# Nanobody substitutions against a saccharopine dehydrogenase domain

The target, a saccharopine dehydrogenase NADP-binding domain-containing protein from Gammaproteobacteria: MSRRIIFIGAAGEMCRLAIERFAKAKGDWELVLCDIRPELLSNLVENLPQGLATTQHLDLYDKQKLQAVVNGADLVVLGAGPYIRTSAPVIEACLEAKVPYLDF

The starting nanobody: QVQLQESGGGLVQAGGSLRLSCAASGSISRILDMGWYRQAPGKQRELLASIDDSGGTFYADSVKDRFTISRDNAKNTVYLQINSLKPEDTAVYYCNSNFLDRSGRSRGYWGQGTQVTVSS

Here is the predicted structure of the unmutated complex.
């Protein structure tokens, strides 16, 4: 049973390190790499095992799209700073969806 | 429940064109990003183009001037027009979509792939 992990700000250094750890792990993962700059995501996907990850353009201040992306996930990892501004909308979406949340 | 069906691949001479299609069907409430990827033998899968639910597009630098992505929301279908094809474009082309199903869950699917072969 695959676990769906949403990375918001996936091109950031801390998310990149976490993504590499998932790629090496023995789990059955489905990674969704979200960022407002999709060009930064293409390099991440090219360096990952076949079919492990997809990309999603996401402005985390787009509340409806954020909620649609988060719904049904197993974990949301926030790597988009500054966390003082970015954490609240993501935490709100995760609380609504009853999805675990992490940041750095 | 949800299926992605690619079509339009095949054998084409260098300089030629193909139009790839990916139709989504099943219990779908909202389609988010749709994207096209390719994988050549011995290489990693690369993202070529994506289109979001507002019509915003992204293209990889390697294909930016030759490929065009579009979507038809009424048919739940994404297209990739691939022009000026080179032997280096030979690969299996995959579509992917993230969507919100009717139960309110976000899900991702890949198609089975369609082969594009460019002869010199």
């Amino acid at each position: 049973m695959s676990r769906r992990i949403i990375f918001i700000g996936a091109a950031g250094e801390m998310c990149r390190l976490a993504i590499e750890r998932f790629a090496k792990a023995k789990g059955d993962w489905e990674l969704v790499l979200c960022d407002i700059r999709p060009e930064l995501l293409s390099n991440l996907v090219e360096n990952l095992p076949q079919g492990l990850a997809t990309t999603q353009h996401l402005d985390l201040y787009d509340k409806q799209k954020l909620q649609a992306v988060v719904n049904g996930a197993d974990l949301v990892v926030l790597g988009a700073g500054p966390y003082i501004r970015t954490s609240a909308p993501v935490i709100e979406a995760c609380l609504e969806a009853k999805v675990p949340y992490l940041d750095f | 429940q949800v299926q992605l069906q690619e079509s339009g691949g095949g054998l084409v001479q260098a300089g030629g064109s193909l139009r790839l299609s990916c139709a989504a069907s099943g219990s779908i409430s909202r389609i988010l990003d749709m994207g096209w990827y390719r994988q050549a033998p011995g290489k990693q899968r690369e993202l070529l183009a994506s289109i979001d639910d507002s019509g915003g597009t992204f293209y990889a630098d390697s294909v930016k001037d030759r490929f065009t992505i579009s979507r038809d929301n009424a048919k739940n279908t994404v297209y990739l027009q691939i022009n000026s094809l080179k032997p280096e474009d030979t690969a299996v082309y995959y579509c992917n979509s993230n969507f919100l199903d009717r139960s309110g869950r976000s899900r991702g699917y890949w198609g089975q792939g369609t082969q594009v072969t460019v002869s010199s």

The target site spans strand residues, including Arg4 and Thr54 to His57, helix residues around Ser42 and Ala68, and loop residues such as Asn71. No binder here has been made or tested; all structures and binding effects are computed.

Numbering is sequential along each chain, without an antibody scheme. Substitutions are always in the binder, and each design is compared with its parent, the best design so far.

## G108N

Q: Gly108, in CDR3, has no assignable contacts because the starting binder lacks a reliable pose. Is predicted binding impaired by G108N?

A: Yes, it is predicted to be impaired. The pose remains uncertain, so contacts cannot explain why. Gly108 stays.

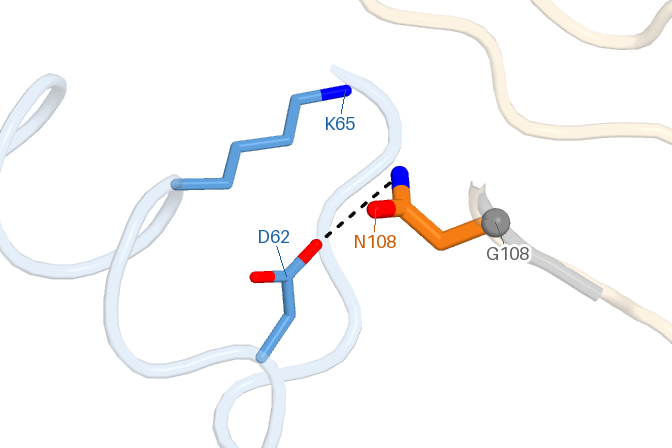
G108N near target Asp62 and Lys65, with the old side chain gray, the new one orange and target residues blue. Dashes in these pictures mark polar contacts in a single prediction; the text follows the consensus of the predictions, so the two can differ.

## L32M, F58Y and S106L

Q: These substitutions fall in CDR1, CDR2 and CDR3 respectively, again with no known prior contacts. Do they make a better binder?

A: Yes, a better one is predicted, and it becomes the parent. A pose emerges: Met32 lies against target Lys65, and Tyr58 against target Pro38 and Glu39. Leu106 touches target Gln56 and Val69, while its backbone hydrogen-bonds to Arg4. Added packing may help, but no single substitution can be credited.

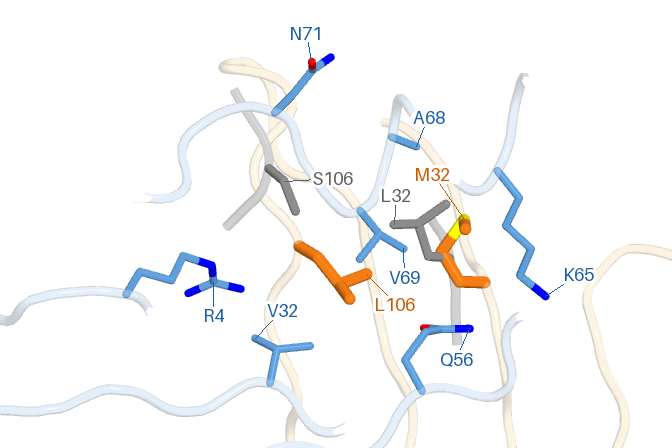
S106L and L32M with target Arg4, Gln56, Lys65 and Val69.

## G108T

Q: Gly108 now grazes target Thr54. Following G108T, how does the binder compare with its parent?

A: It is predicted to bind better, and Thr108 is kept. Its short, branched side chain rests on target Thr54, plausibly filling space that glycine leaves empty. Binder Asp52 and Tyr58 gain contacts with target His57, although binder Asp33 loses a salt bridge to Lys65.

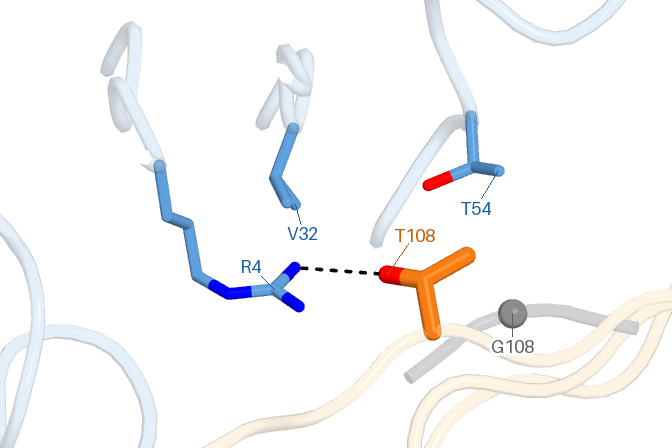
G108T with target Arg4, Val32 and Thr54.

## D33E

Q: Asp33, in CDR1, packs against and hydrogen-bonds to target Gln56 and His57. Would D33E be a stronger or weaker candidate?

A: Weaker, the prediction suggests, so Asp33 stays. Glu33 loses the backbone hydrogen bond to target Gln56, and binder residues 33, 52 and 58 all stop packing against target His57. The longer side chain probably disturbs this cluster, outweighing gains such as a salt bridge from binder Asp52 to Lys65.

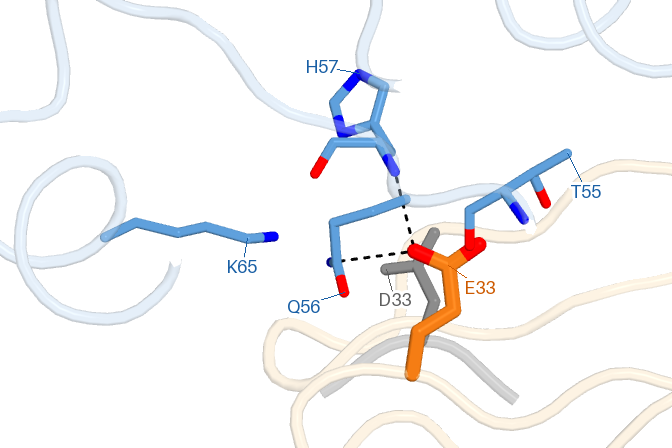
D33E with target Gln56, His57 and Lys65.

## D52N

Q: Asp52, in CDR2, hydrogen-bonds to and lies against target His57. Is D52N a gain, a loss or a wash?

A: A predicted loss, so Asp52 stays. Asn52 only brushes the histidine, and binder Tyr58 loses hold of it too. The two side chains are similar in size, so the charged carboxylate is likely the better hydrogen-bond partner.

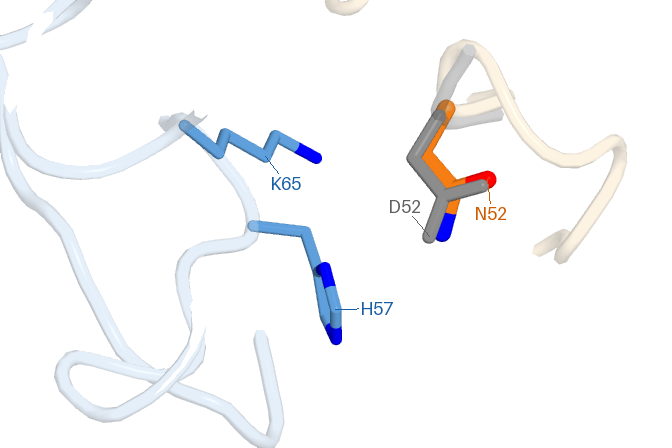
D52N with target His57 and Lys65.

## Y58I

Q: Tyr58 contacts target Pro38, Glu39 and His57, hydrogen-bonding to the last. Does Y58I strengthen binding?

A: No, predicted binding gets much weaker, and Tyr58 stays. Ile58 touches target Pro38 and Ser42 but not His57, and binder Asp52 loses its hydrogen bond there. Isoleucine apparently lacks the reach and hydroxyl to link helix and strand.

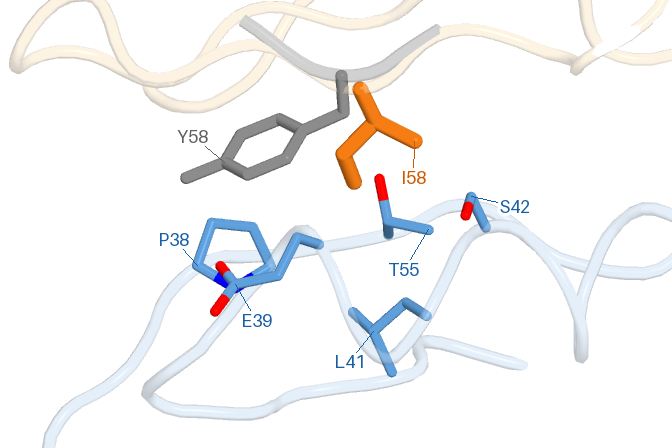
Y58I with target Pro38, Glu39 and Ser42.

## L106S

Q: Leu106 sits against target Val32, with a backbone hydrogen bond to Arg4. Is binding impaired by L106S, which restores the starting residue?

A: Not at all; it is predicted to be enhanced, and Ser106 is kept. Serine retains that bond and adds others to target Arg4 and the backbones of Val69 and Asn71. Binder Arg105 and Arg107 no longer crowd the like-charged target Arg4, though Arg105 loses a salt bridge to target Asp74. A small polar residue seems to suit this spot, so leucine probably did not drive the earlier gain.

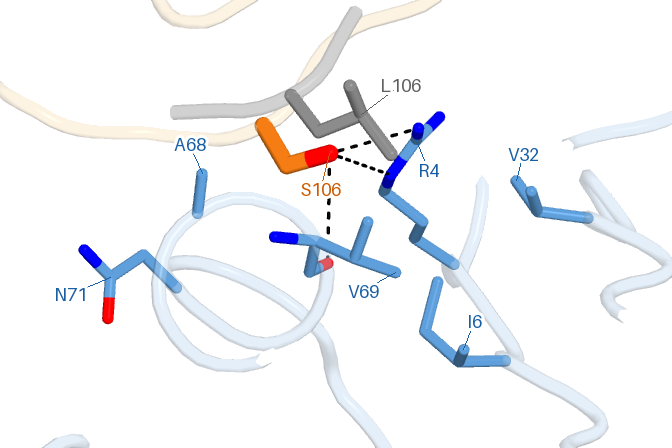
L106S with target Arg4, Val69 and Asn71.

## N98D

Q: Asn98, in CDR3, hydrogen-bonds to target Thr54, Gln56 and the Thr55 backbone. Is the N98D version a better binder?

A: No, it is predicted to be far poorer and has no reliable pose. Aspartate cannot donate hydrogen bonds as the amide does, which probably breaks this network. Asn98 stays.

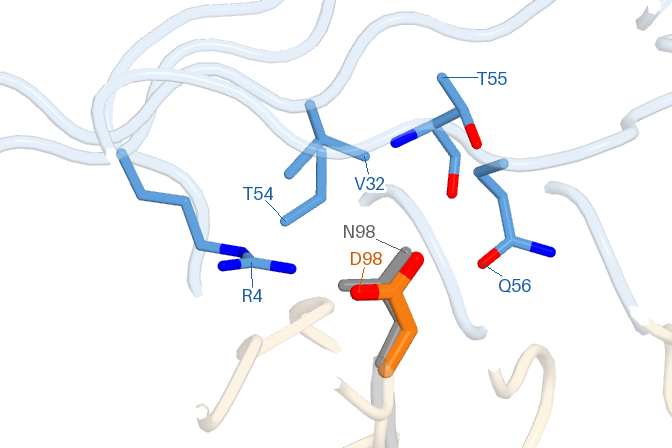
N98D with target Thr54, Thr55 and Gln56.

## N96E, L100V and G104D

Q: In CDR3, Asn96 grazes target Thr54, Leu100 rests on target Ala68, and Gly104 skims target Asn71. After these substitutions, how does the binder compare?

A: It is predicted to bind far worse, with no dependable pose, and all are dropped. New charges or shortened packing could be responsible; their effects cannot be separated.

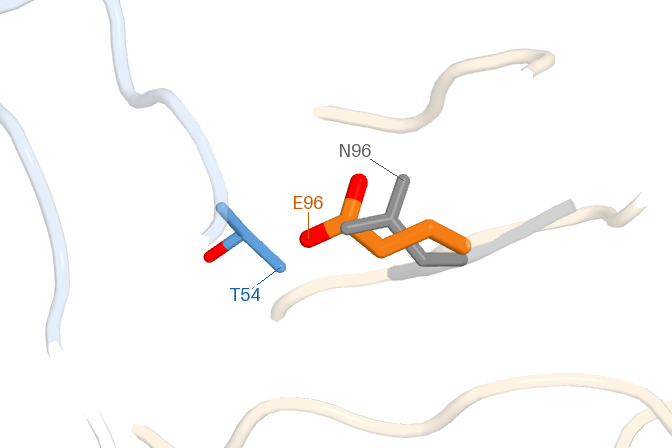
N96E beside target Thr54.

## D53E and G104H

Q: Asp53, in CDR2, forms a salt bridge with target Lys65, and Gly104 lightly touches target Asn71. Would this variant be stronger or weaker?

A: Much weaker, by prediction, and both are discarded. The pose becomes uncertain. Glutamate may misplace the charge, or histidine may hinder a turn that glycine allows.

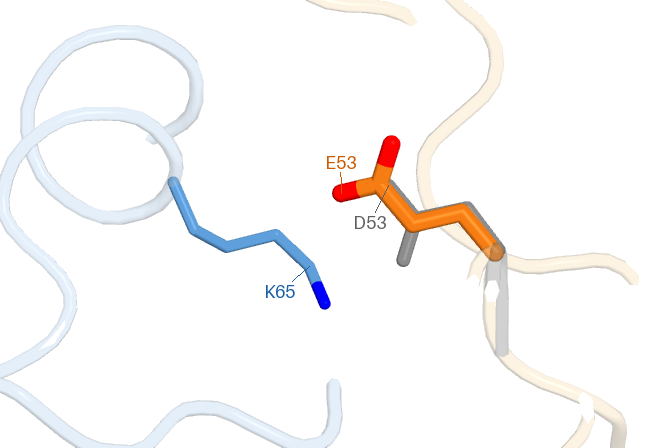
D53E beside target Lys65.

## R105K

Q: Arg105, in CDR3, lies against target Gly72. Is R105K a gain, a loss or a wash?

A: A large predicted loss, with no convincing pose, so Arg105 stays. Lysine keeps the charge, and that modest contact does not explain the drop.

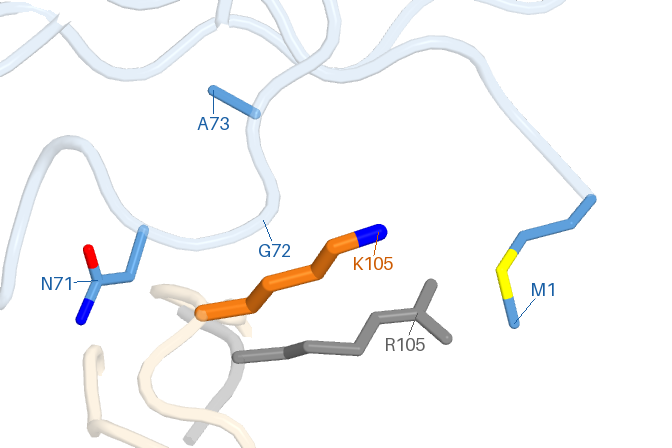
R105K with target Asn71, Gly72 and Ala73.

## Y58K and R107Y

Q: In this parent, Tyr58 contacts target Pro38 and Glu39 and hydrogen-bonds to Ser42, while Arg107 in CDR3 grazes target Arg4. Does the pair strengthen binding?

A: No, predicted binding falls sharply and no clear pose remains. Losing the ring fits the Y58I result, but R107Y may contribute. Neither is kept.

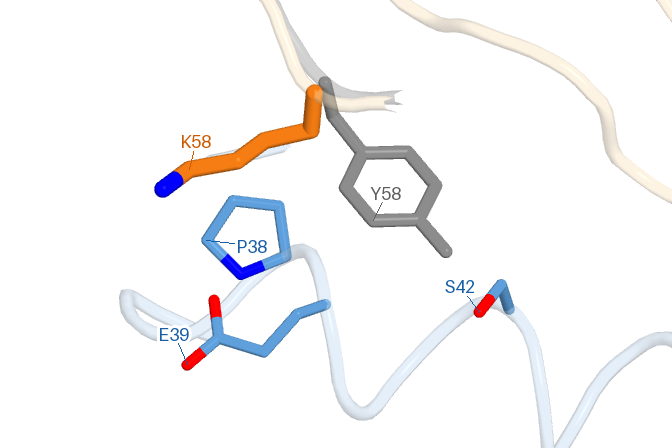
Y58K with target Pro38, Glu39 and Ser42.

## D33Y and N96R

Q: Asp33 hydrogen-bonds to target Gln56 and the His57 backbone, and Asn96 just reaches target Thr54. Is binding impaired by these substitutions?

A: Yes, severely in the prediction, and both are dropped. The pose is unresolved. Either bulky side chain might crowd the target strand.

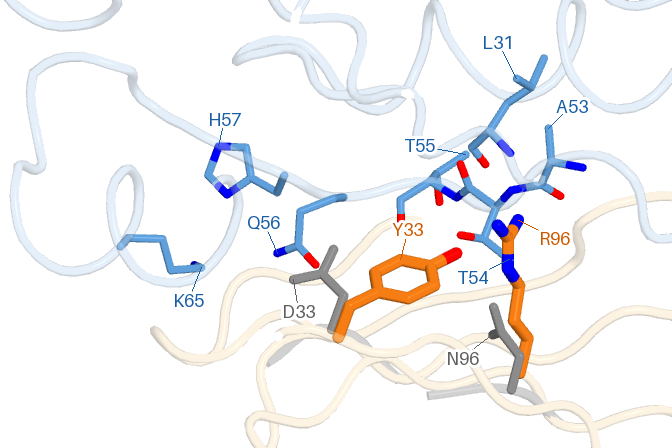
D33Y and N96R with target Thr54, Gln56 and His57.

## R105Y

Q: Arg105 still rests against target Gly72. Is the R105Y version a better binder?

A: No, a far poorer one is predicted, without a reliable pose. A rigid ring may fit this loop badly, but lysine also fared poorly, so bulk alone is no explanation. Arg105 stays.

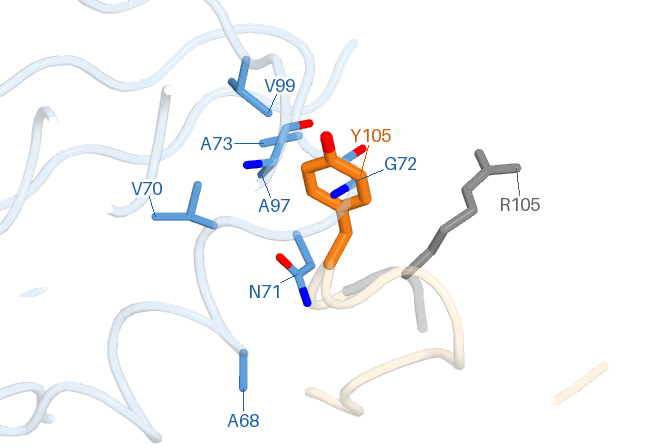
R105Y with target Asn71, Gly72 and Ala73.

## R107I and T108Y

Q: Arg107 skims target Arg4, while Thr108 hydrogen-bonds to it and touches target Thr54. Following both substitutions, how does the binder compare?

A: It is predicted to bind much worse, and neither is kept. No firm pose appears. Tyrosine may be too large for threonine's place, though R107I could share the blame.

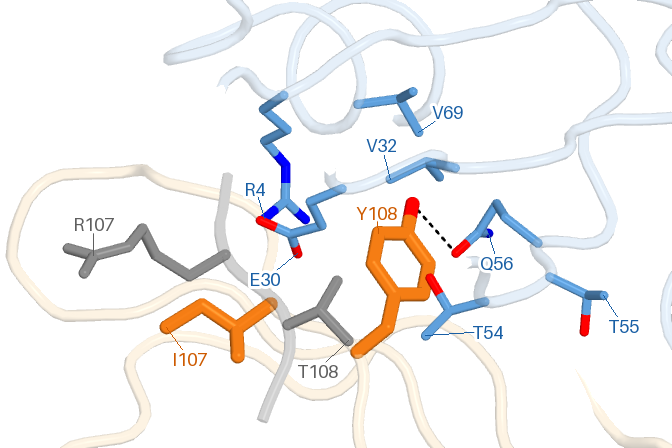
T108Y and R107I with target Arg4, Val32 and Thr54.

## D33S and R105K

Q: Asp33 engages target Gln56 and the His57 backbone, and Arg105 touches target Gly72. Would this variant be stronger or weaker?

A: Stronger, the prediction suggests, and both carry forward. Ser33 hydrogen-bonds to target Gln56, the backbone of binder Met32 gains a bond to that glutamine, and Lys105 retains the Gly72 contact. Since R105K alone fared badly in the same parent, D33S appears to make the difference, perhaps by letting CDR1 settle closer. It is not tried alone.

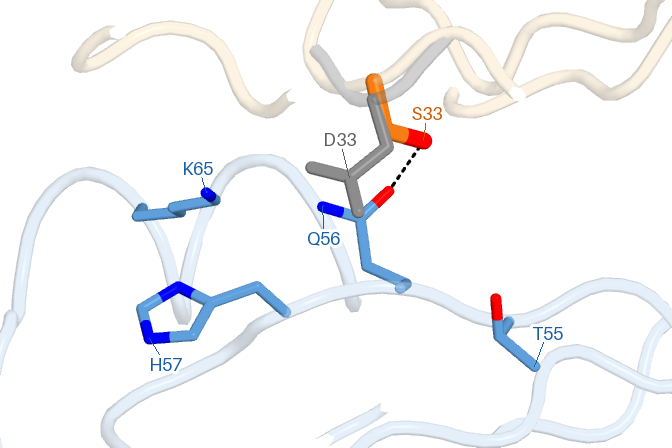
D33S with target Gln56, His57 and Lys65.

## D52R, R107D and T108E

Q: Asp52 hydrogen-bonds to target His57, Arg107 brushes target Arg4, and Thr108 hydrogen-bonds to that arginine. Is this trio a gain, a loss or a wash?

A: A large predicted loss, with an uncertain pose, and all are rejected. Acids near target Arg4 might seem attractive, but any benefit could be overwhelmed by losing the bonds from binder Asp52 and Thr108.

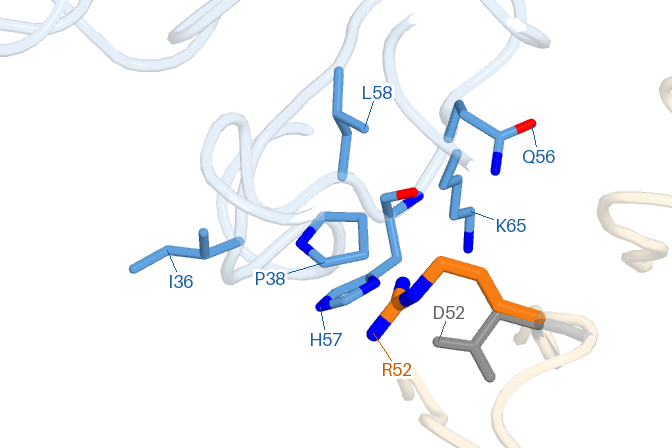
D52R with target Pro38, His57 and Lys65.

## D52G and K105T

Q: Asp52 holds target His57, and Lys105 lies against target Gly72. Does this pair strengthen binding?

A: No, predicted binding is far weaker, with no dependable pose, and the parent stands. Removing the carboxylate fits the D52N result, but K105T may also matter.

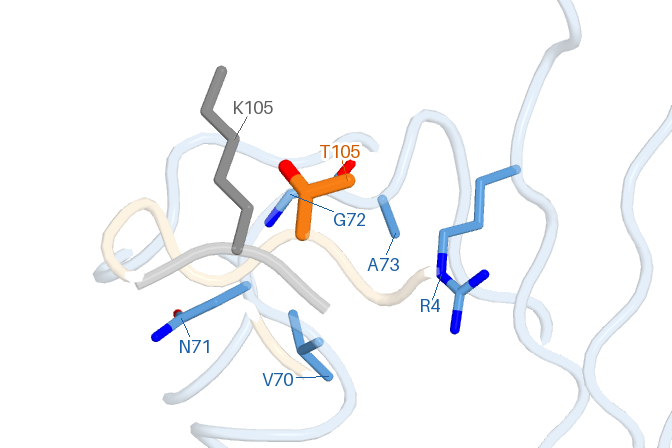
K105T with target Asn71, Gly72 and Ala73.

## The best design

The best design carries L32M, D33S, F58Y, R105K and G108T: QVQLQESGGGLVQAGGSLRLSCAASGSISRIMSMGWYRQAPGKQRELLASIDDSGGTYYADSVKDRFTISRDNAKNTVYLQINSLKPEDTAVYYCNSNFLDRSGKSRTYWGQGTQVTVSS

It is predicted to bind far better than the start, with a moderately confident interface.

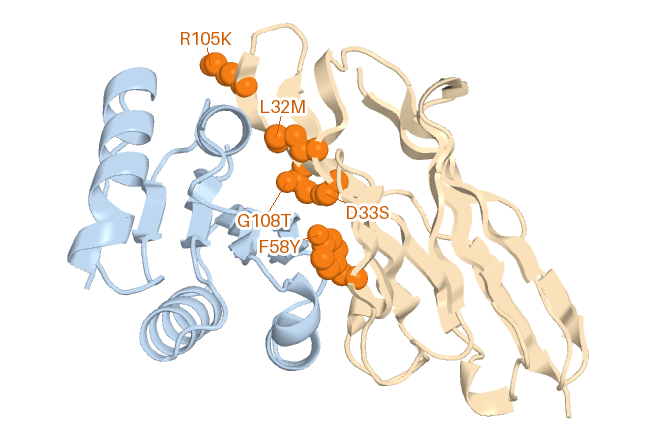
The final complex, with the target pale blue, the binder pale orange and side chains that differ from the start as orange spheres.

## What this target wants

The predictions favor compact polar side chains along the target strand from Thr54 to His57: the binder's Asn98 amide, Ser33 hydroxyl (alongside Lys105) and Asp52 carboxylate, with the Tyr58 ring linking His57 to the nearby helix. Around target Arg4, they favor the small hydroxyl-bearing Ser106 and Thr108.

In the model, binder Met32 and Leu100 cover target Ala68, and binder Asp53 pairs with target Lys65, though none is varied alone. Framework Tyr37, Leu47 and Trp110 add packing.

The predictions discourage lengthening residue 33, neutralizing Asp52, removing the ring at 58, charging Asn98 or placing leucine at 106. Position 105 appears sensitive to context, and even conservative substitutions can be costly across this interface.